An arginine on a helix of the target, prophage pi2 protein 07 from Sporolactobacillus, meets both chains of the starting antibody Fv: the light chain through a salt bridge, the heavy chain through a backbone hydrogen bond. All structures and binding effects described here are computed, and none has been tested at the bench.

Target sequence: MENVQIILNEKFLQAEVQKLIRAEMVWWHMDDLRAKTGKSQNWLKDNILYQPRFRKELETFTHFPESQGDKWCFIADKMEQFLKLHFRDIFVQEECKVRRLG

Starting Fv: VH: EVQLVQSGGGLVKPGGSLRLSCAASGITLSDSMLSWVRQAPGKGLEWVSVIQESGKTYYADSVKGRFTISRDNSKNTLYLQMNSLRAEDTAVYYCARYSYGYRGAQAIDYWGQGTLVTVSS VL: DIQMTQSPSSLSASVGDRVTITCRASQSIYDSLNWYQQKPGKAPKLLIYAASRLKSGVPSRFSGSGSETEFTLTISSLHPDDFATYYCQQVYNTSSKTFGQGTKVEIK

Backbone model:
Amino acid sequence: MENVQIILNEKFLQAEVQKLIRAEMVWWHMDDLRAKTGKSQNWLKDNILYQPRFRKELETFTHFPESQGDKWCFIADKMEQFLKLHFRDIFVQEECKVRRLG
Amino acid sequence: EVQLVQSGGGLVKPGGSLRLSCAASGITLSDSMLSWVRQAPGKGLEWVSVIQESGKTYYADSVKGRFTISRDNSKNTLYLQMNSLRAEDTAVYYCARYSYGYRGAQAIDYWGQGTLVTVSS
Amino acid sequence: DIQMTQSPSSLSASVGDRVTITCRASQSIYDSLNWYQQKPGKAPKLLIYAASRLKSGVPSRFSGSGSETEFTLTISSLHPDDFATYYCQQVYNTSSKTFGQGTKVEIK
Repeated sequence: MENVQIILNEKFLQAEVQKLIRAEMVWWHMDDLRAKTGKSQNWLKDNILYQPRFRKELETFTHFPESQGDKWCFIADKMEQFLKLHFRDIFVQEECKVRRLG
Repeated sequence: EVQLVQSGGGLVKPGGSLRLSCAASGITLSDSMLSWVRQAPGKGLEWVSVIQESGKTYYADSVKGRFTISRDNSKNTLYLQMNSLRAEDTAVYYCARYSYGYRGAQAIDYWGQGTLVTVSS
Repeated sequence: DIQMTQSPSSLSASVGDRVTITCRASQSIYDSLNWYQQKPGKAPKLLIYAASRLKSGVPSRFSGSGSETEFTLTISSLHPDDFATYYCQQVYNTSSKTFGQGTKVEIK
């Protein structure tokens, strides 16, 4: 077994601390959701947050902004579970008719 | 004061092309879901196309491959490029902007004034 | 595509009458249904969204109900200004935002 020396620098440590803080949060905002998914706000809106097929479930743990200055808010554990459960459904596009071959 | 002002309609022969424009003021189109909706003379509303905030596009089967929806964010303008026009494409064309209401519910909250396209010999 | 079927295609009614228009979806659309009013020569205008939520500024005599596959628009007491054609629209599909065929309301 090779010995591994972990070299900590300020940038690496800051990134790891941010991961730990997000893991402990009860509520997420849009920036947290972007960091956890690696997706832009517009992608998240188009493919998840404003998708009618998810709205009934999302309503149970999502605060949708309702006025200027109001921000997205999510129950962190619920959003994480949702993303894991619906991973395939999120990437399905209804207009993309994939012709079945053979 | 929100306005969607349409232009670019007219008379065109079958097989021809036409580009419709819809210029917005009072709202920003770059963060909006937008549609074209048409209405043949004496007929009902028919959804034609939609463009999402991300730029993803969808089309009704009747126009797929012939029509292209696009948006120029720098000009705050929505377009419909119509190619290979047919007589059955004759209609008033409306541009339409969706809003997100209570808990993300979608609805068209603004319509353009309509532009007549007539396809005839 | 989700097919939207309106009933009736047309009706005649007197001022003060209660009018009910039905819209049926070919599959469940939850509450993703809107109602629009269109007068001759004019663009449509939104009345109701999310099946039952009244747009700001729309008179309270308009109401919507239903969910899943069957929806109604009700005008509790018809006014002369209400003669128009009414359309439902489903917005459940990402890739298709289809309309019903319309219901023309004529004032006797």

Numbering runs sequentially along each chain, with no antibody scheme applied. That arginine is target Arg55, and its partners are light Asp31 and heavy Arg103. Elsewhere, CDR-H2 meets target Asp46, CDR-H3 covers target Tyr50, and CDR-L3 lies against target Gln51, Pro52 and Arg53. Each candidate is made from, and compared with, the best design so far, called the parent.

## Candidate 1: heavy Tyr102

Heavy Tyr102 to Ile replaces a CDR-H3 ring that only grazes target Arg55 and Glu66. The candidate underperforms in silico and is set aside. It has no reliable modelled placement, and such faint contacts do not explain the loss, though the ring may support the loop's shape.

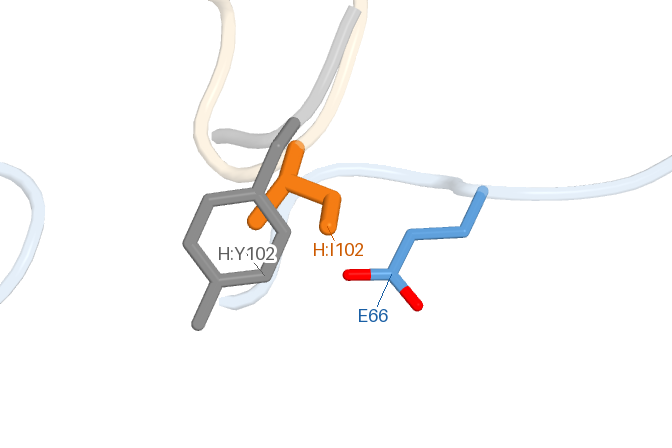
Heavy Tyr102 to Ile near target Glu66, with the old side chain in gray, the new one in orange and the target in blue. Throughout, dashed lines are the polar contacts of just the one model drawn; a bond that most other predictions lack is treated as absent in the text.

## Candidate 2: heavy Arg103

Heavy Arg103 to Phe alters the CDR-H3 residue that makes a backbone hydrogen bond to target Arg55 and rests against target Glu59 and Phe64. Predicted binding is weaker, so the parent stays. The new contacts are uncertain, but a neutral ring probably suits the nearby target Glu59 less well than a flexible, positive side chain.

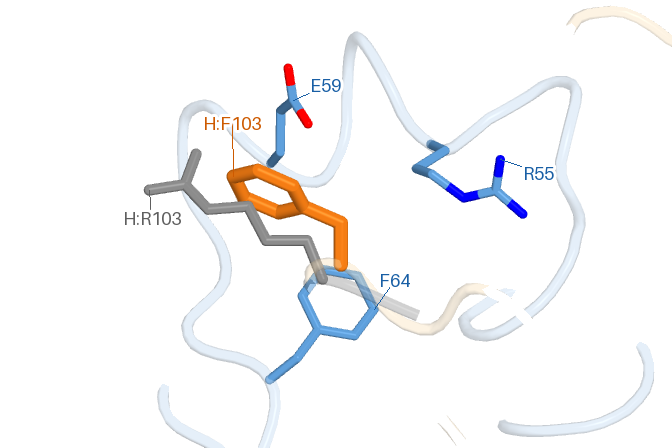
Heavy Arg103 to Phe beside target Arg55, Glu59 and Phe64.

## Candidate 3: heavy Arg103

Heavy Arg103 to Tyr puts a ring with a hydroxyl where arginine meets target Arg55, Glu59 and Phe64. This is also a poorer predicted binder, with no dependable pose, and arginine is retained. Together, the two aromatic substitutions suggest that its charge or flexibility matters.

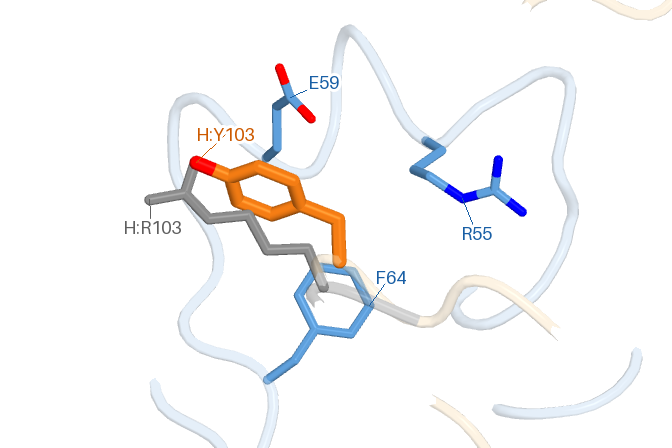
Heavy Arg103 to Tyr beside target Arg55, Glu59 and Phe64.

## Candidate 4: light Ser95

Light Ser95 to Lys adds positive charge in CDR-L3, where serine brushes target Glu94 and Glu95. The substitution is predicted to be harmful and is dropped. No convincing complex emerges despite the complementary charges, perhaps because the loop needs a small residue here.

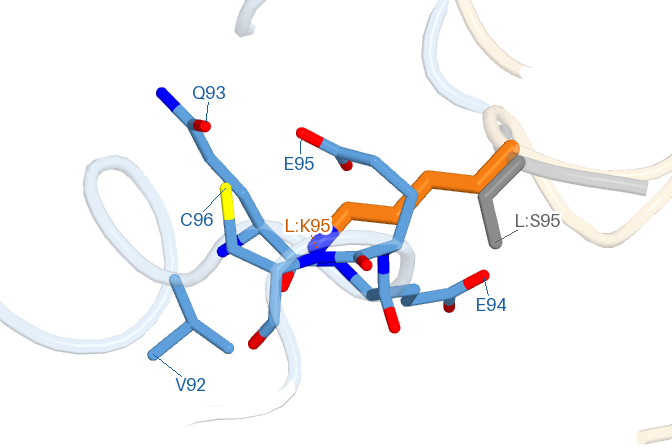
Light Ser95 to Lys, laid onto the parent's pose, beside the target stretch from Val92 to Cys96.

## Candidate 5: heavy Gln106

Heavy Gln106 to Val exchanges a CDR-H3 amide, hydrogen-bonded to the backbone of target Tyr50, for a branched hydrocarbon. Predicted binding is weaker, and glutamine stays. The Fv cannot be placed with confidence, but a polar side chain may suit this position better.

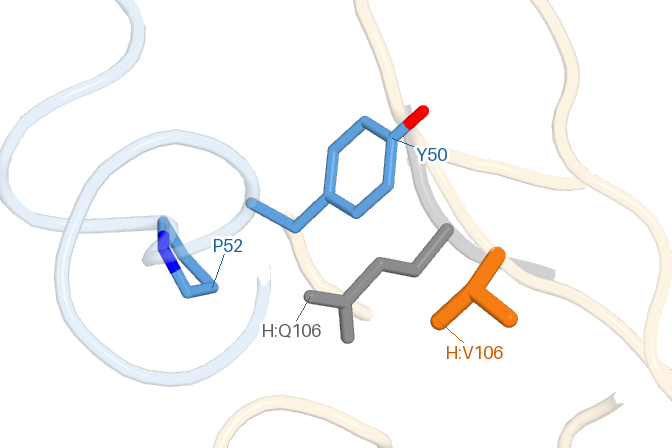
Heavy Gln106 to Val near target Tyr50 and Pro52.

## Candidate 6: light Tyr30

In CDR-L1, light Tyr30 to Asp replaces a ring lying against target Lys56. The substitution is predicted to be harmless but brings no clear gain, so it is not carried forward. Aspartate keeps the contact with that lysine and adds a salt bridge. An exposed ion pair competes with water, and may only repay what the ring provided.

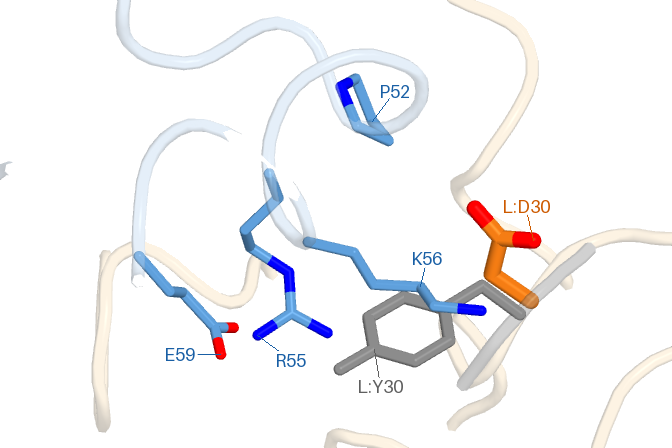
Light Tyr30 to Asp with target Pro52, Arg55, Lys56 and Glu59.

## Candidate 7: light Val91

Light Val91 to Leu lengthens a CDR-L3 side chain in marginal contact with target Pro52. The candidate underperforms in silico, leaving the parent unchanged. There is no trustworthy pose to explain why, although leucine might fit poorly within the antibody itself.

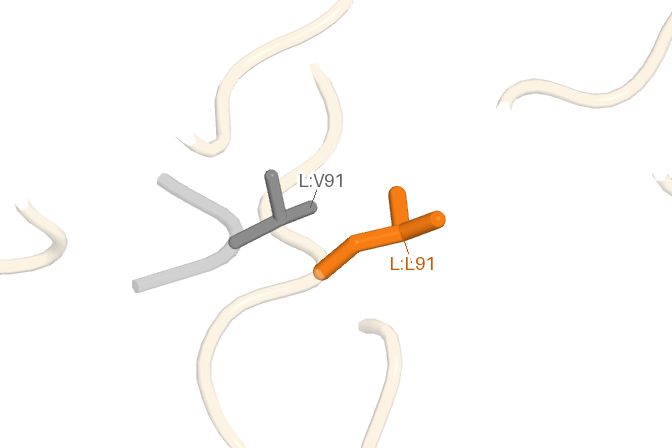
Light Val91 to Leu, with no target residue close enough to be drawn.

## Candidate 8: heavy Lys56 and light Ser95

Heavy Lys56 to Glu reverses a CDR-H2 charge with no lasting target contact, while light Ser95 to His enlarges the residue beside target Glu94 and Glu95. The pair gives a poorer predicted binder, and neither is kept. The binding geometry is unresolved, and either substitution could be responsible.

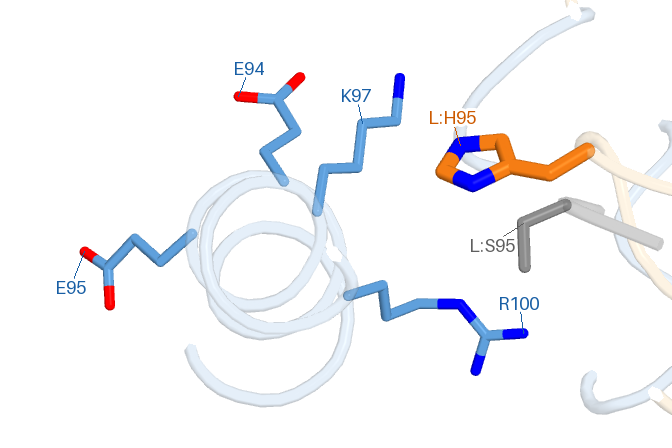
Light Ser95 to His with target Glu94, Glu95, Lys97 and Arg100.

## Candidate 9: heavy Ala105 and light Ser95

Heavy Ala105 to Tyr adds bulk where CDR-H3 skims target Arg55, and light Ser95 to Arg replaces the serine near target Glu94 and Glu95. Predicted binding is weaker, so both are discarded. With no credible pose, the cause stays open. The result fits a preference for a small residue at light position 95, but the tyrosine could equally be at fault.

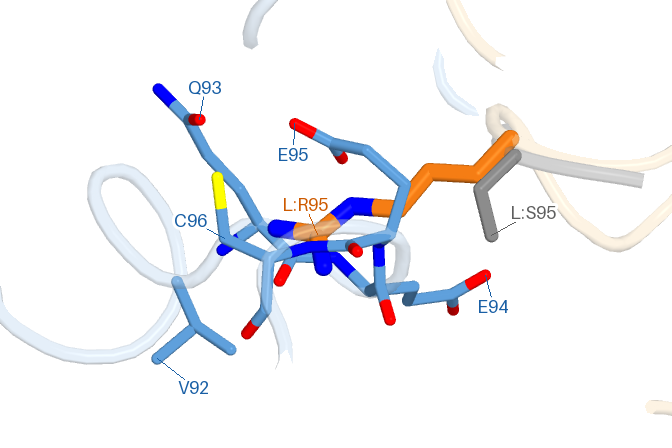
Light Ser95 to Arg, laid onto the parent's pose, beside the target stretch from Val92 to Cys96.

## Candidate 10: light Tyr30 and Asp31

Light Tyr30 to Ser removes the ring against target Lys56, and light Asp31 to Asn neutralizes the salt-bridge partner of target Arg55. Together they are predicted to be harmful, and the parent stands. The new contacts cannot be read reliably. Losing the salt bridge is a plausible cause, since light position 30 has already tolerated aspartate, but neither substitution is tested alone.

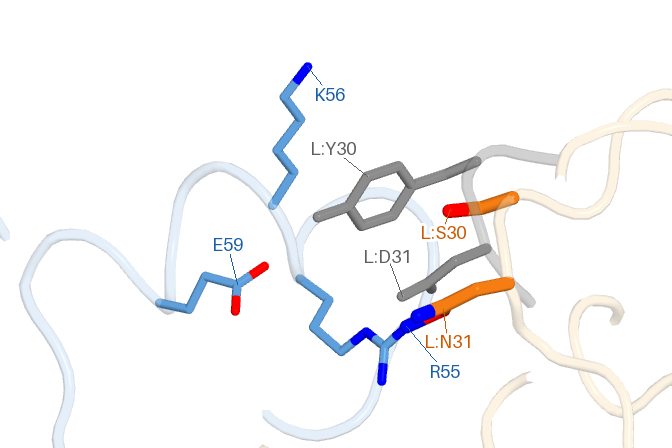
Light Tyr30 to Ser and light Asp31 to Asn near target Arg55, Lys56 and Glu59.

## Candidate 11: heavy Met33 and Glu53

Heavy Met33 to Leu changes a CDR-H1 residue with no persistent target contact. Alongside it, heavy Glu53 to Met replaces a CDR-H2 acid close to the like-charged target Asp46. The candidate outperforms the parent in silico, and both substitutions are carried forward.

Heavy Met53 lies against target Asn42, Lys45, Asp46 and Tyr50, and makes a backbone hydrogen bond to that aspartate. Heavy Leu33 still has no regular contact with the target. Trading repulsion for packing is the likely benefit, though an indirect contribution from the leucine cannot be excluded.

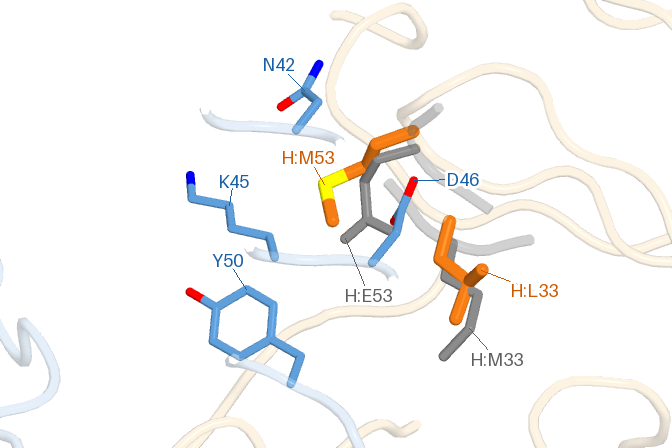
Heavy Glu53 to Met and heavy Met33 to Leu, with target Asn42, Lys45, Asp46 and Tyr50.

## Candidate 12: heavy Tyr100

Heavy Tyr100 to Phe removes the hydroxyl from the CDR-H3 ring resting on target Tyr50. Predicted binding is stronger, and this candidate becomes the parent.

The ring keeps its partner, while target Asn42 gains a backbone hydrogen bond from heavy Met53 and contact with heavy Ser54. Heavy Gln106 loses its hydrogen bond to the backbone of target Tyr50. Without a hydroxyl to accommodate, the heavy loops may settle more favorably against the target.

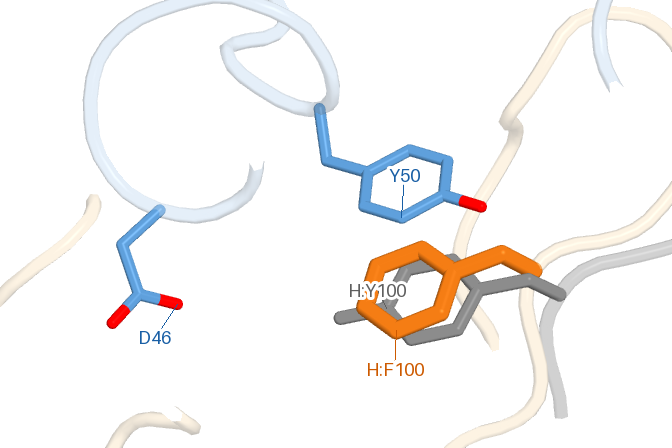
Heavy Tyr100 to Phe beside target Asp46 and Tyr50.

## Candidate 13: heavy Gln106

Heavy Gln106 to Leu replaces a residue that now only brushes target Tyr50 and Pro52. The result is a poorer predicted binder and is not kept. Leucine makes no consistent target contact, and the Fv shifts on the target. Since valine also fares poorly, glutamine's polarity or shape may support the loop even without its hydrogen bond to the target.

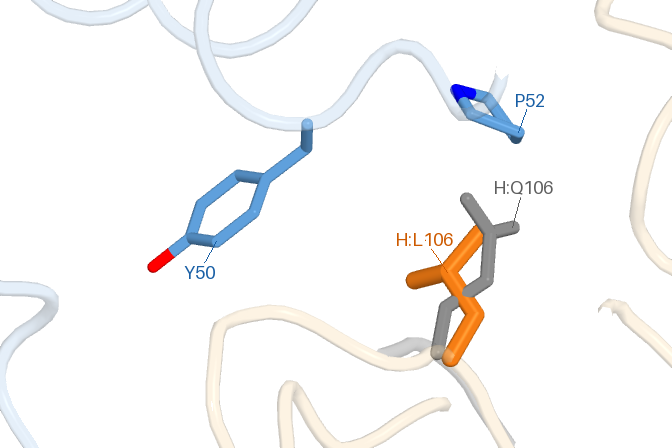
Heavy Gln106 to Leu near target Tyr50 and Pro52.

## Candidate 14: light Ser32

Light Ser32 to Phe enlarges a CDR-L1 residue that scarcely reaches target Pro52. The substitution is predicted to be helpful and joins the parent.

The ring sits against target Pro52 and Arg55, and probably fills space that serine leaves empty. Proline's ring and arginine's flat guanidinium are both common partners for an aromatic face. Heavy Arg103 now also presses against target Arg55, bringing like charges close, and gives up its packing against target Glu59. Heavy Met53 no longer lies against target Tyr50.

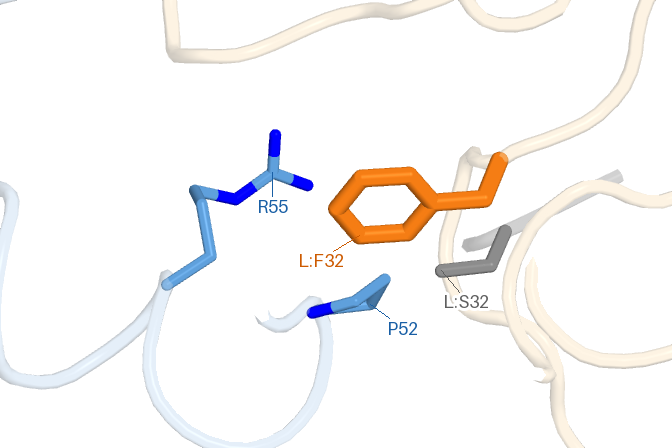
Light Ser32 to Phe beside target Pro52 and Arg55.

## Candidate 15: heavy Met53

Heavy Met53 to Asp replaces the residue that nestles against target Asn42, Lys45 and Asp46, with backbone hydrogen bonds to target Asn42 and Asp46. Predicted binding is far weaker, so methionine stays. No well-defined complex is found. Aspartate probably sacrifices the packing and restores repulsion with target Asp46, in keeping with the earlier gain when glutamate was replaced.

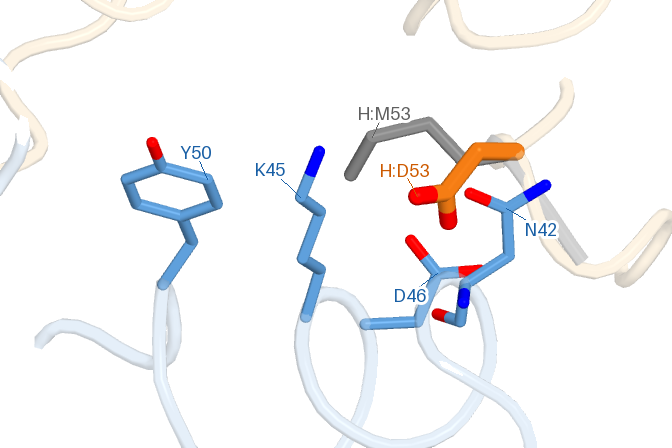
Heavy Met53 to Asp, laid onto the parent's pose, with target Asn42, Lys45, Asp46 and Tyr50.

## What the target wants

The best design is candidate 14, a far better predicted binder than the starting Fv, with a confidently modelled interface. It carries heavy Met33 to Leu, heavy Glu53 to Met, heavy Tyr100 to Phe and light Ser32 to Phe.

Final Fv: VH: EVQLVQSGGGLVKPGGSLRLSCAASGITLSDSLLSWVRQAPGKGLEWVSVIQMSGKTYYADSVKGRFTISRDNSKNTLYLQMNSLRAEDTAVYYCARYSFGYRGAQAIDYWGQGTLVTVSS VL: DIQMTQSPSSLSASVGDRVTITCRASQSIYDFLNWYQQKPGKAPKLLIYAASRLKSGVPSRFSGSGSETEFTLTISSLHPDDFATYYCQQVYNTSSKTFGQGTKVEIK

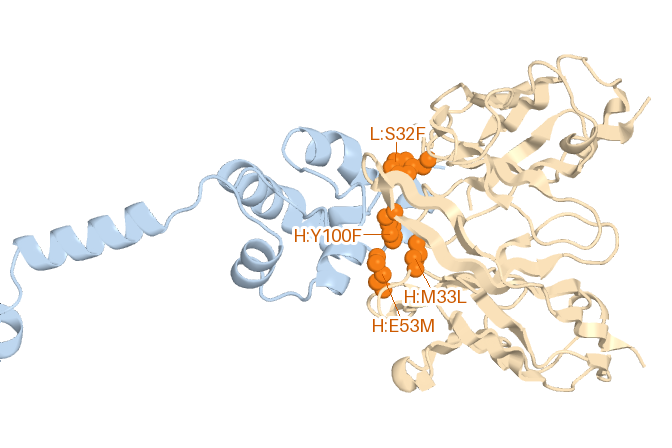
The whole final complex, with the target in pale blue, the binder in pale orange and the side chains that differ from the start as orange spheres.

The predictions favor nonpolar packing on the target's helices. That means a long, neutral side chain such as methionine at heavy position 53 against target Asn42, Lys45 and Asp46, phenylalanine at heavy position 100 on target Tyr50, and an aromatic ring at light position 32 over target Pro52 and Arg55.

Around this packing, they favor keeping light Asp31 and heavy Arg103, which in the final model form salt bridges with target Arg55 and Glu59, respectively. Heavy Gln52 and Ser54 on target Asp46, light Tyr92 on target Pro52, and light Thr94 on target Gln51 and Glu94 complete the interface, though no candidate varies them.

Above all, the predictions argue against an acid at heavy position 53. They also disfavor aromatic rings at heavy position 103, aliphatic residues at heavy position 106, isoleucine at heavy position 102, leucine at light position 91, and lysine, or perhaps any large side chain, at light position 95. A residue that hardly contacts this target is not necessarily free to change.